A minibinder against a YCII-related domain-containing protein

The starting design is a helical minibinder of 79 residues that sits against a YCII-related domain-containing protein from unclassified Paracoccaceae.

Target: MAKFIMAYYHSGKTPATPEEGAAQMERYMTWMMEHQAALIEPQNPLKNKRYITSDGVTEGGKVGSMMGYSIIEAANIDAAQAIVQTCPFLEMGDVELAELIQM

Starting binder: MKNDSKVFSLEDKLEKIVAQKPTKEEAKEYRKQVEEAIRELAKKLSKEEVREIVKKLKDEYGFLFAMYLPGLTVDEVLK

In silico complex, binder last:
């Protein structure tokens, strides 16, 4: 078993109606329950982001920076990708998936 | 240190989602509470001022809005 980061990025897509929004939230919560064994850290939302370079600091982070992340466990990258591809967050954003090197 | 603004009440509700990992029922209640906080702001502020407040909170708490408040807009709440 290996560990993977799911980094969440918002794409600006939003549900057309409050009813569709509520259904989307329920799909996301159902997905978390279905994958609870794989979701080692199901939700790590972020705030107070700062983007820091040798030239300065940008409060709020870099435009389009990660909003939050999850840590998942799966047999390999293909199994992790299969989990991510079913995530309802993809209806409103994008996910960058990467394997954590175990030290 | 704060005036009569309801901004802190809205931020407080958003941060409670982070702390509580809510059930489906709790998440629905939090959405209602966020909507009511927006309506309370609109009693004292213009719709455009309320849009700006909510926009800043969406920028700061983007994950929570995407996961727990999808489709929430000032225009829909205040129509």
């Amino acid at each position: 078993m290996a560990k993977f980061i799911m980094a969440y990025y918002h794409s600006g897509k939003t549900p057309a109606t409050p009813e569709e929004g509520a259904a989307q939230m329920e799909r996301y919560m159902t997905w978390m329950m279905e994958h609870q064994a794989a979701l080692i850290e199901p939700q790590n939302p972020l705030k107070n982001k700062r983007y820091i370079t040798s030239d300065g600091v940008t409060e709020g982070g870099k435009v389009g920076s990660m909003m939050g992340y999850s840590i998942i466990e799966a047999a390999n990258i293909d199994a992790a990708q299969a989990i991510v591809q079913t995530c309802p967050f993809l209806e409103m954003g994008d996910v960058e998936l990467a394997e954590l090197i175990q030290m | 240190m704060k005036n009569d603004s309801k901004v802190f009440s809205l931020e407080d509700k958003l941060e409670k989602i982070v702390a509580q990992k809510p059930t489906k029922e709790e998440a629905k209640e939090y959405r209602k509470q966020v909507e009511e906080a927006i309506r309370e702001l609109a009693k004292k502020l213009s719709k455009e001022e309320v849009r700006e407040i909510v926009k800043k909170l969406k920028d700061e708490y983007g994950f929570l809005f995407a996961m727990y408040l999808p489709g929430l807009t000032v225009d829909e709440v205040l129509k």

Every structure and binding effect described here is computed, not measured.

The binder's fourth helix lies in the middle of the interface, where its Phe63 and Met67 reach the target's strand residue Tyr8 and the largely nonpolar surface around it. The second helix rests along the target helix bearing Met25, Glu26 and Met29. At the edges, binder Glu15, Glu60 and Tyr61 gather around target Lys47, while binder Pro70 and Glu76 meet target Pro15 and Pro18, respectively. This is the first baseline, and each design is made from, and compared with, the best so far.

The first design changes binder Met67 to Phe. The methionine lies among target Tyr8, Tyr28 and Phe89. The mutation likely disfavors complex formation and is dropped. No reliable pose emerges, so it is only a guess that the rigid ring is harder to seat in this starting sequence.

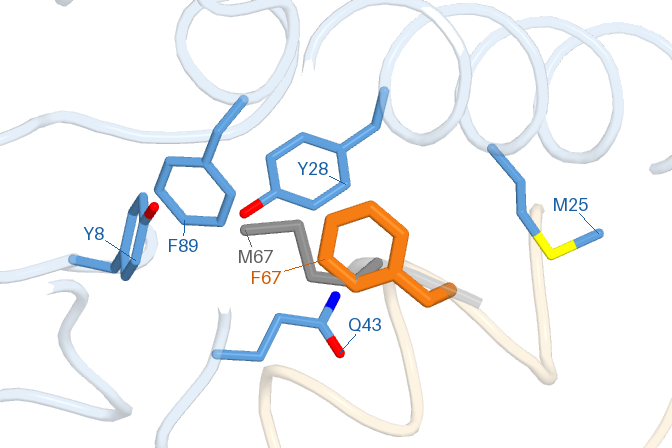
Binder Met67 to Phe near target Tyr8, Tyr28 and Phe89, with the old side chain gray, the new one orange and target residues blue. The close-ups each come from a single predicted structure, whose polar contacts are dashed; the text counts only contacts that most of the models share.

Next come binder Lys24 to Arg and Gly71 to Lys. Lys24, on the second helix, touches target Met29 and hydrogen-bonds to Thr30, while the loop glycine grazes target Pro15. The predicted effect is that binding gets weaker, so the baseline stays. The binder's placement is uncertain, and neither mutation can be singled out.

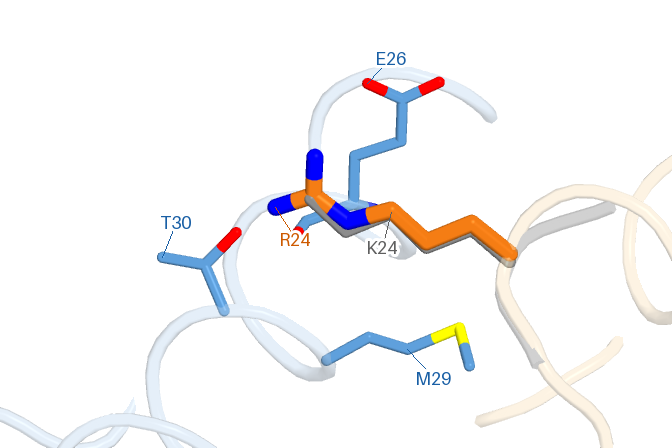
Binder Lys24 to Arg, overlaid on the earlier pose, with target Glu26, Met29 and Thr30.

Binder Gly62 to Ala alters a fourth-helix residue that only brushes the target's Met67. Following this mutation, the complex is predicted to be more stable, and Ala62 enters the baseline. The new methyl group rests against that methionine. It probably fills a small gap, and alanine also favors a helix more than glycine does.

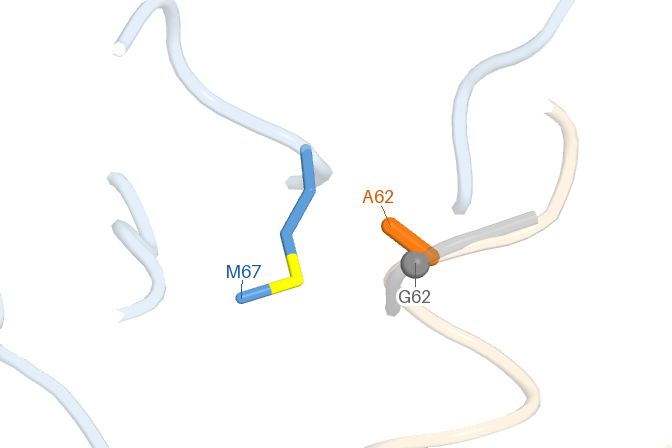
Binder Gly62 to Ala beside target Met67.

One design combines binder Lys28 to Asn, Ala66 to Ile and Pro70 to Met. Lys28 forms a salt bridge with target Glu26, Ala66 touches target Met67, and Pro70 nestles among target Pro15, Gly21, Gln24 and Met25. The predicted effect on binding is a large reduction, and none is kept. There is no dependable pose to inspect, but a lost charge pair, crowding and a loosened loop are all plausible causes.

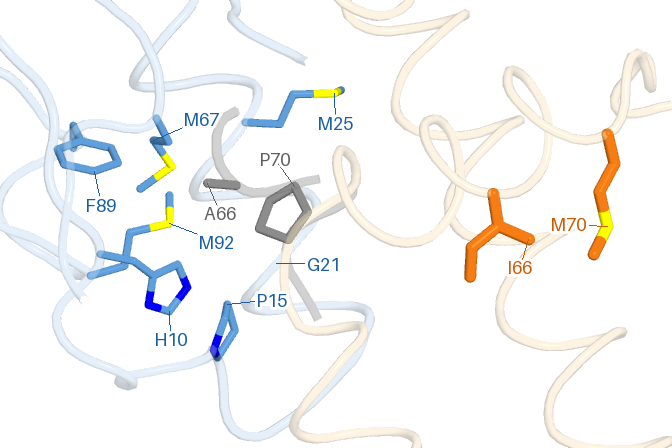
Binder Pro70 to Met and Ala66 to Ile, overlaid on the earlier pose, with target Pro15, Met25, Met67 and Met92.

Binder Lys24 to Val and Lys28 to Arg replace two second-helix lysines, the first touching target Met29 and Thr30, the second paired with target Glu26. With these mutations, modelled binding is better, and both are carried forward. Val24 gives up the hydrogen bond to Thr30 but lies against target Glu26 and Met29, while Arg28 keeps the salt bridge. Either the compact nonpolar contact or arginine's broader charged group could be responsible.

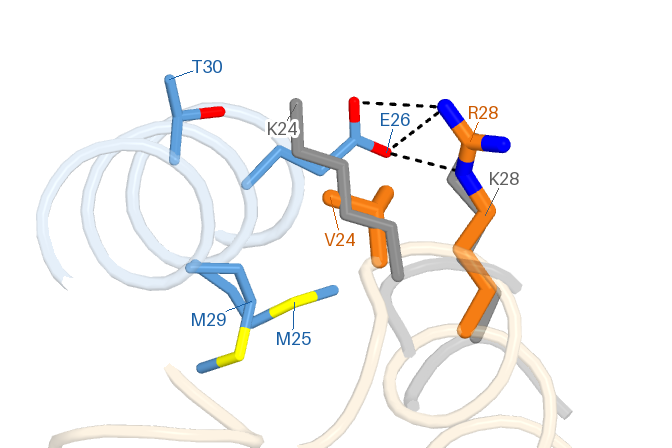
Binder Lys24 to Val and Lys28 to Arg, with target Met25, Glu26, Met29 and Thr30.

Binder Ala66 to Gly removes a fourth-helix methyl group that touches target Met67. This sequence is expected to bind more loosely, so alanine stays. Gly66 only skims target Met92, although binder Pro70 gains contact with target Gln24. The cost probably comes from lost packing and a more flexible helix.

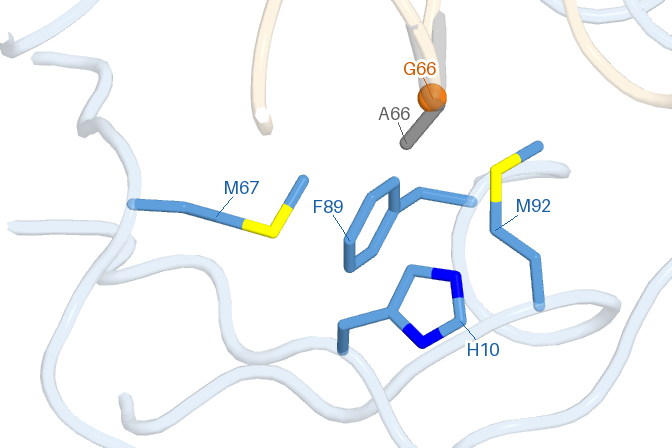
Binder Ala66 to Gly near target His10, Met67, Phe89 and Met92.

Binder Met67 to Phe returns on the present baseline, where the methionine still contacts target Tyr8, Tyr28 and Phe89. It likely leaves complex formation about unaffected and is not adopted. The ring meets the same aromatic partners. Given its earlier result, tolerance for phenylalanine seems to depend on the rest of the binder.

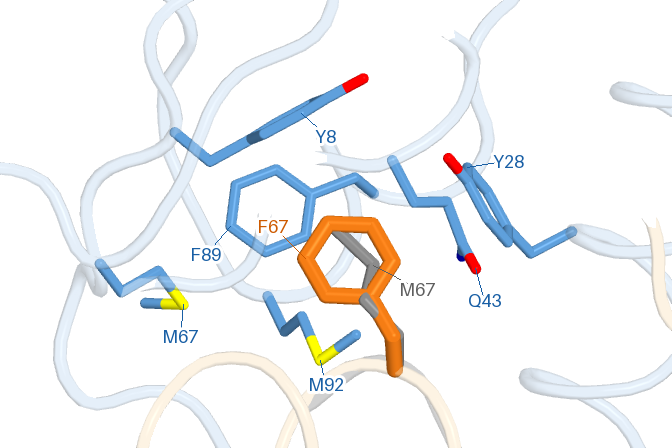
Binder Met67 to Phe among target Tyr8, Tyr28 and Phe89.

Binder Glu15 to Leu, on the first helix, and Arg28 to Trp replace the salt-bridge partners of target Lys47 and Glu26, respectively. The predicted effect is that binding gets much weaker, and both are discarded. Leu15 finds no lasting contact, while Trp28 lies on target Ala22, Met25 and Met29. Binder Val24 also leaves target Glu26, and binder Lys21 picks up target Gln43 and Pro45. The new contacts apparently cannot make up for the lost charge pairs.

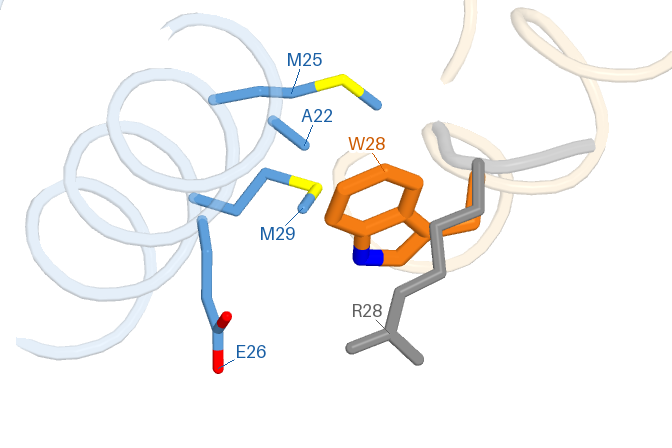
Binder Arg28 to Trp, with target Ala22, Met25, Glu26 and Met29.

Binder Gln20 to Lys changes a loop residue at the fringe of target Gln43. Afterward the complex is predicted to be about equally stable, and the baseline keeps glutamine. Lysine makes the same glancing contact, which probably gives its charge little to do.

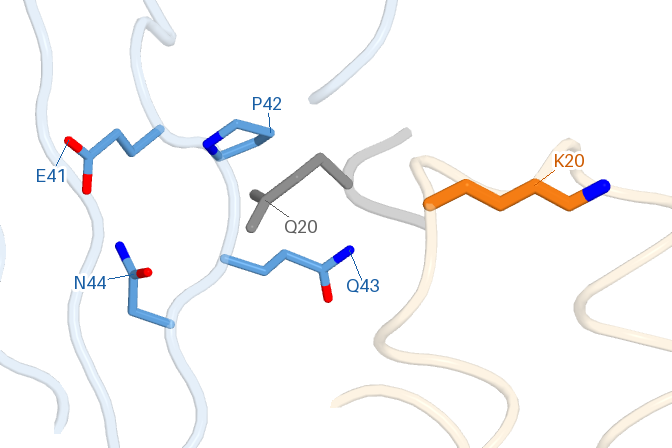
Binder Gln20 to Lys near target Glu41, Pro42, Gln43 and Asn44.

Binder Lys6 to Glu, on the first helix, comes with Ala19 to Gly in the following loop. Neither original residue has a persistent target contact. The computed effect on binding is an improvement, and both join the baseline. Glu6 stays clear of the target and Gly19 just grazes target Gln43, so their contacts explain little. Glycine may let the loop settle differently, since binder Gln20 and Lys21 now lie against target Pro42, but the charge reversal could also contribute.

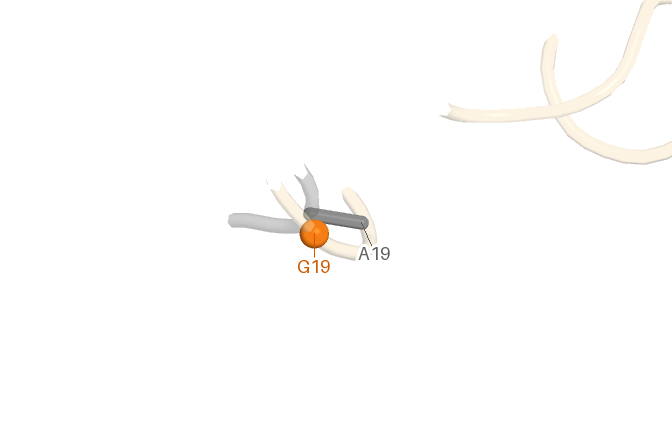
Binder Ala19 to Gly, with no target residue near enough to draw.

The next design carries binder Tyr61 to Asp, Phe63 to Thr and Glu76 to Arg. Tyr61 leans on target Lys47, Glu76 on target Pro18, and Phe63 spans target Tyr8, Gln43, Pro45, Met67 and Gly68. Together the mutations likely disfavor complex formation strongly, and the baseline stands. No trustworthy pose results. Losing the central aromatic ring is an obvious suspect, though the other mutations cannot be excluded.

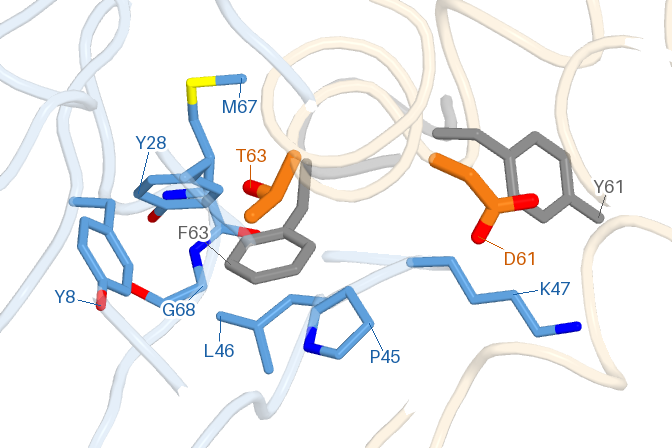
Binder Phe63 to Thr and Tyr61 to Asp, with target Tyr8, Pro45, Lys47 and Met67.

Binder Phe63 to Leu and Met67 to Arg change both fourth-helix residues that touch target Tyr8. The expected effect is that binding gets far weaker, and neither is retained. Leu63 keeps most of the ring's partners but loses target Gln43. Arg67 hydrogen-bonds to target Tyr8, Tyr28 and the Pro42 backbone but leaves Phe89, and binder Gln20 loses contacts too. Burying a charge may cost more than those hydrogen bonds repay, and leucine may fill its space less well.

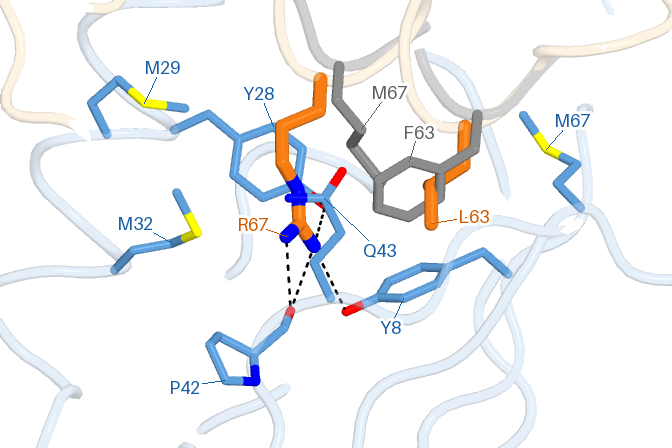
Binder Phe63 to Leu and Met67 to Arg, with target Tyr8, Tyr28, Pro42 and Gln43.

Binder Lys21 to Ile and Ala62 to Ile put branched side chains at positions touching target Pro42 and Met67, respectively. Following these mutations, the modelled complex is much less stable, so the baseline holds. Ile21 meets target Pro45, and Ile62 touches target His10 and Met67. Binder Val24 gains methionine contacts, but the Glu15 salt bridge and a Gln20 hydrogen bond to the target disappear. Either substitution may be shifting how the binder sits.

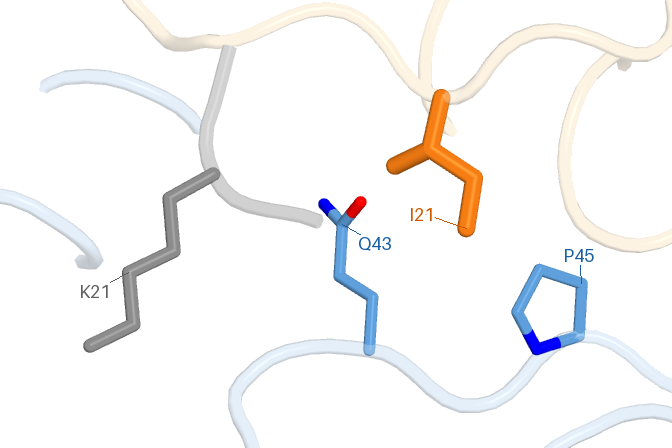
Binder Lys21 to Ile near target Gln43 and Pro45, with the old binder overlaid on the new pose.

Binder Lys21 to Leu and Phe63 to Tyr alter the loop contact with target Pro42 and the central ring beside target Tyr8. The predicted effect on binding is roughly neutral, and the baseline is unchanged. Tyr63 preserves the ring's packing and adds hydrogen bonds to target Tyr28 and Gln43, while Leu21 meets target Gln43 and Pro45. However, binder Glu15 loses its salt bridge and Gln20 its bond to the target Gln43 backbone, so gains and losses may cancel.

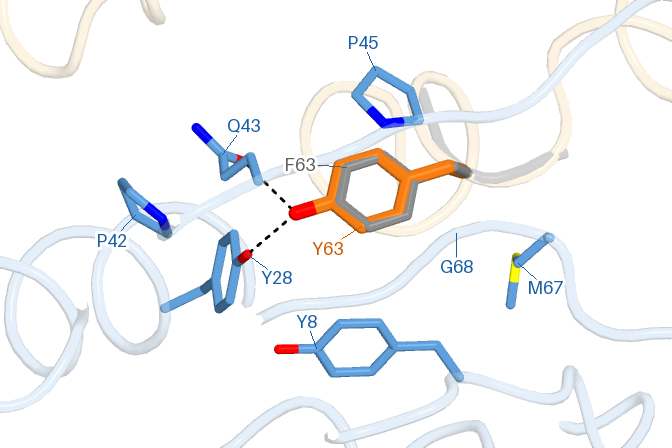
Binder Phe63 to Tyr, with target Tyr8, Tyr28, Gln43 and Pro45.

Binder Gln20 to Lys comes up again, now that the glutamine lies on target Pro42 and Gln43 and hydrogen-bonds with the latter. Under this mutation, predicted binding is worse, and it is set aside. Lys20 makes no stable contact, and binder Lys21 slips off target Pro42. The once neutral swap probably costs something here because glutamine has interactions to lose.

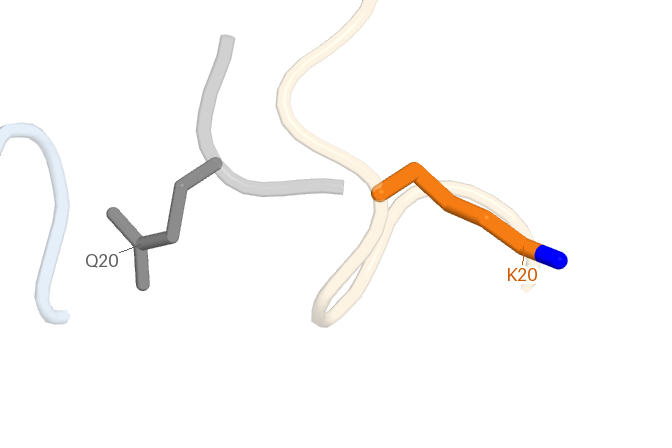
Binder Gln20 to Lys, with the old binder overlaid on the new pose and no target residue near enough to draw.

Another design pairs binder Gln20 to Lys with Met67 to Phe, changing the loop contact with target Pro42 and Gln43 and the residue among target Tyr8, Tyr28 and Phe89. The sequence is expected to bind about as tightly as the baseline, which stays. Lys20 is again disengaged, while Phe67 keeps the aromatic partners. Phenylalanine seems to offset the lysine's cost, but the contacts do not show how: binder Val24 gains target Met29, while binder Lys21, Ala62 and Leu64 all lose packing.

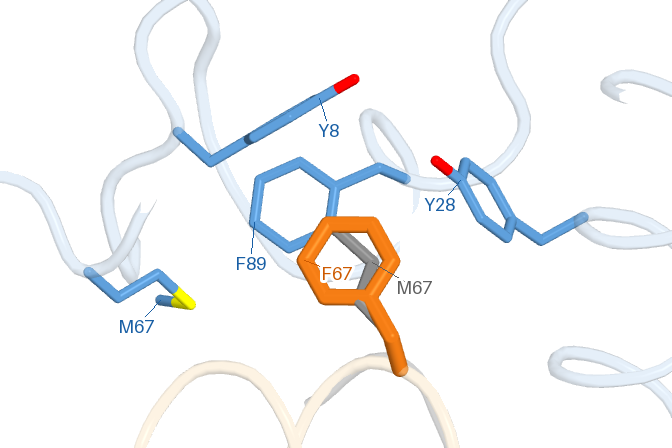
Binder Met67 to Phe, with target Tyr8, Tyr28, Met67 and Phe89.

Binder Gln20 to Lys, Lys21 to Leu and Phe63 to Tyr now arrive together. Both old loop residues touch target Pro42, and the phenylalanine occupies its site by target Tyr8 and Pro45. The combination likely favors complex formation and becomes the baseline. Lys20 rests on target Pro42 and hydrogen-bonds through its own backbone to target Gln43, Leu21 meets target Met32 and Pro42, and Tyr63 bonds to target Tyr28 and Gln43. The binder's Glu15 salt bridge survives. Since the other two mutations were neutral without it, Lys20 appears to help in this setting, perhaps by letting loop and tyrosine engage at once.

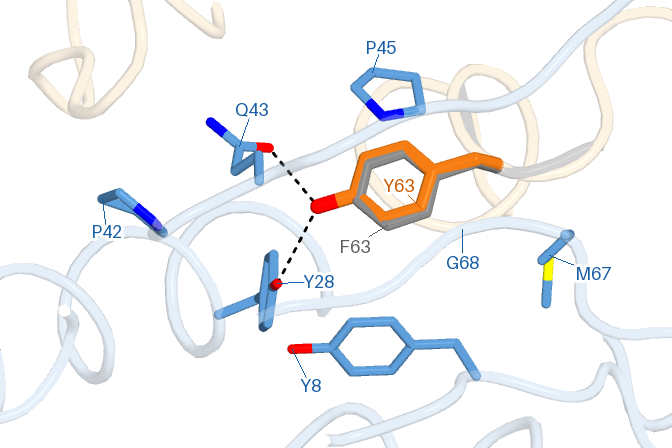
Binder Phe63 to Tyr among target Tyr8, Tyr28, Pro42 and Gln43.

Binder Val24 to Lys and Tyr63 to Phe restore two starting residues. The valine touches target Glu26, and the tyrosine hydrogen-bonds to target Tyr28 and Gln43. Binding is predicted to get weaker, so neither reversion is kept. Lys24 regains target Met29 and Thr30, Phe63 packs as before without the hydrogen bonds, and binder Arg31 leaves target Pro18 and Ala22. This fits a useful role for the hydroxyl, though it does not isolate one.

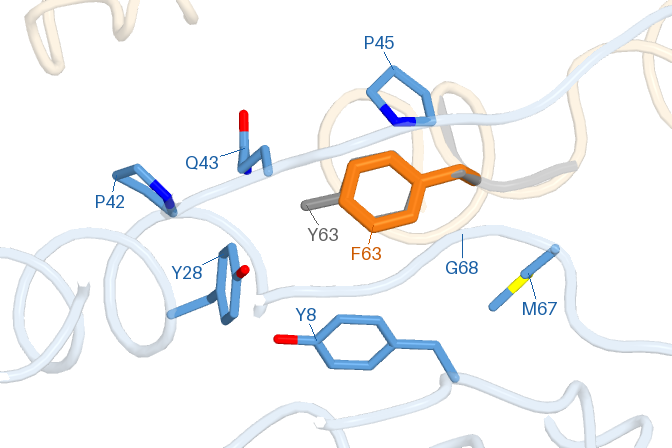
Binder Tyr63 to Phe, with target Tyr8, Tyr28, Gln43 and Pro45.

Binder Arg31 to Tyr, Ala66 to Arg and Glu76 to Lys make up the next design. Arg31 bonds to the target Pro18 backbone and touches Ala22, Ala66 sits against target Met67 and Met92, and Glu76 touches target Pro18. With these mutations the complex is predicted to be less stable, and the baseline remains. Tyr31 loses steady contact, Lys76 stays on target Pro18, and Arg66 bonds to the backbone of target Lys13 and Met92. Binder Tyr63 and Pro70 each shed some packing, so crowding at position 66 may add to the loss at 31.

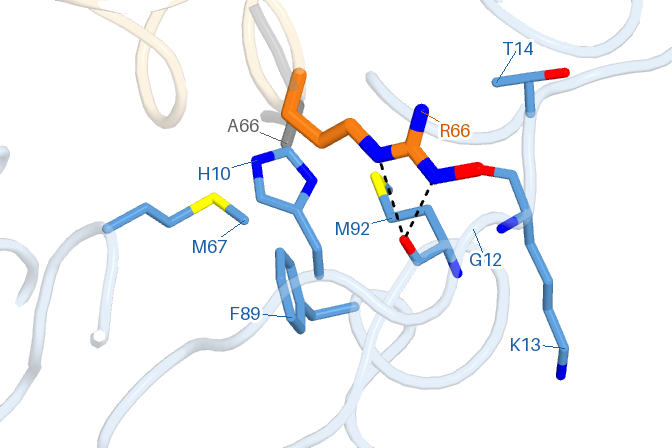
Binder Ala66 to Arg near target Lys13, Thr14, Met67 and Met92.

The best design overall carries Lys6 to Glu, Ala19 to Gly, Gln20 to Lys, Lys21 to Leu, Lys24 to Val, Lys28 to Arg, Gly62 to Ala and Phe63 to Tyr. It is predicted to bind far better than the start, with a confidently modelled interface.

Final binder: MKNDSEVFSLEDKLEKIVGKLPTVEEAREYRKQVEEAIRELAKKLSKEEVREIVKKLKDEYAYLFAMYLPGLTVDEVLK

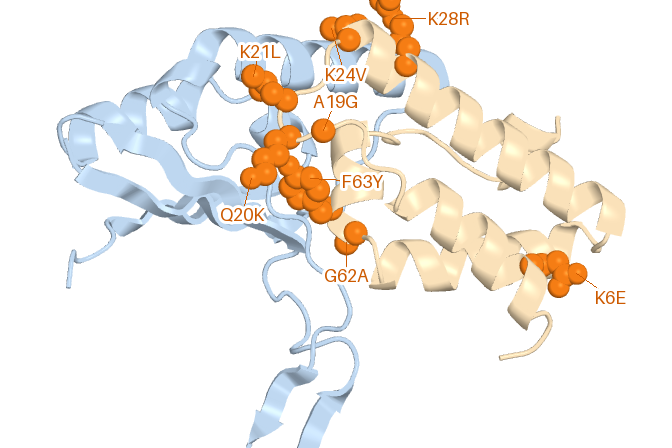
The whole final complex, with the target pale blue, the binder pale orange and side chains that differ from the start as orange spheres.

Against this target, the predictions favor a central helix with an aromatic ring at binder position 63, preferably a tyrosine reaching target Tyr28 and Gln43, and a nonpolar residue at 67. Methionine suits the latter site, while phenylalanine depends on context. At binder positions 62 and 66, alanine does better than glycine against the target's methionines. Around this core, the favored binder pairs Glu15 with target Lys47 and Arg28 with target Glu26, keeps Val24, Arg31 and Pro70 along the target helix, and lays a Gly19, Lys20 and Leu21 loop beside target Pro42 and Gln43. That loop sequence and Tyr63 are best treated as a set.

The predictions disfavor designs that shrink the ring at binder position 63, bury a charge at 67, add bulk at 62 or 66, or give up the flanking salt bridges, although each of these warnings comes from mutations made in combination.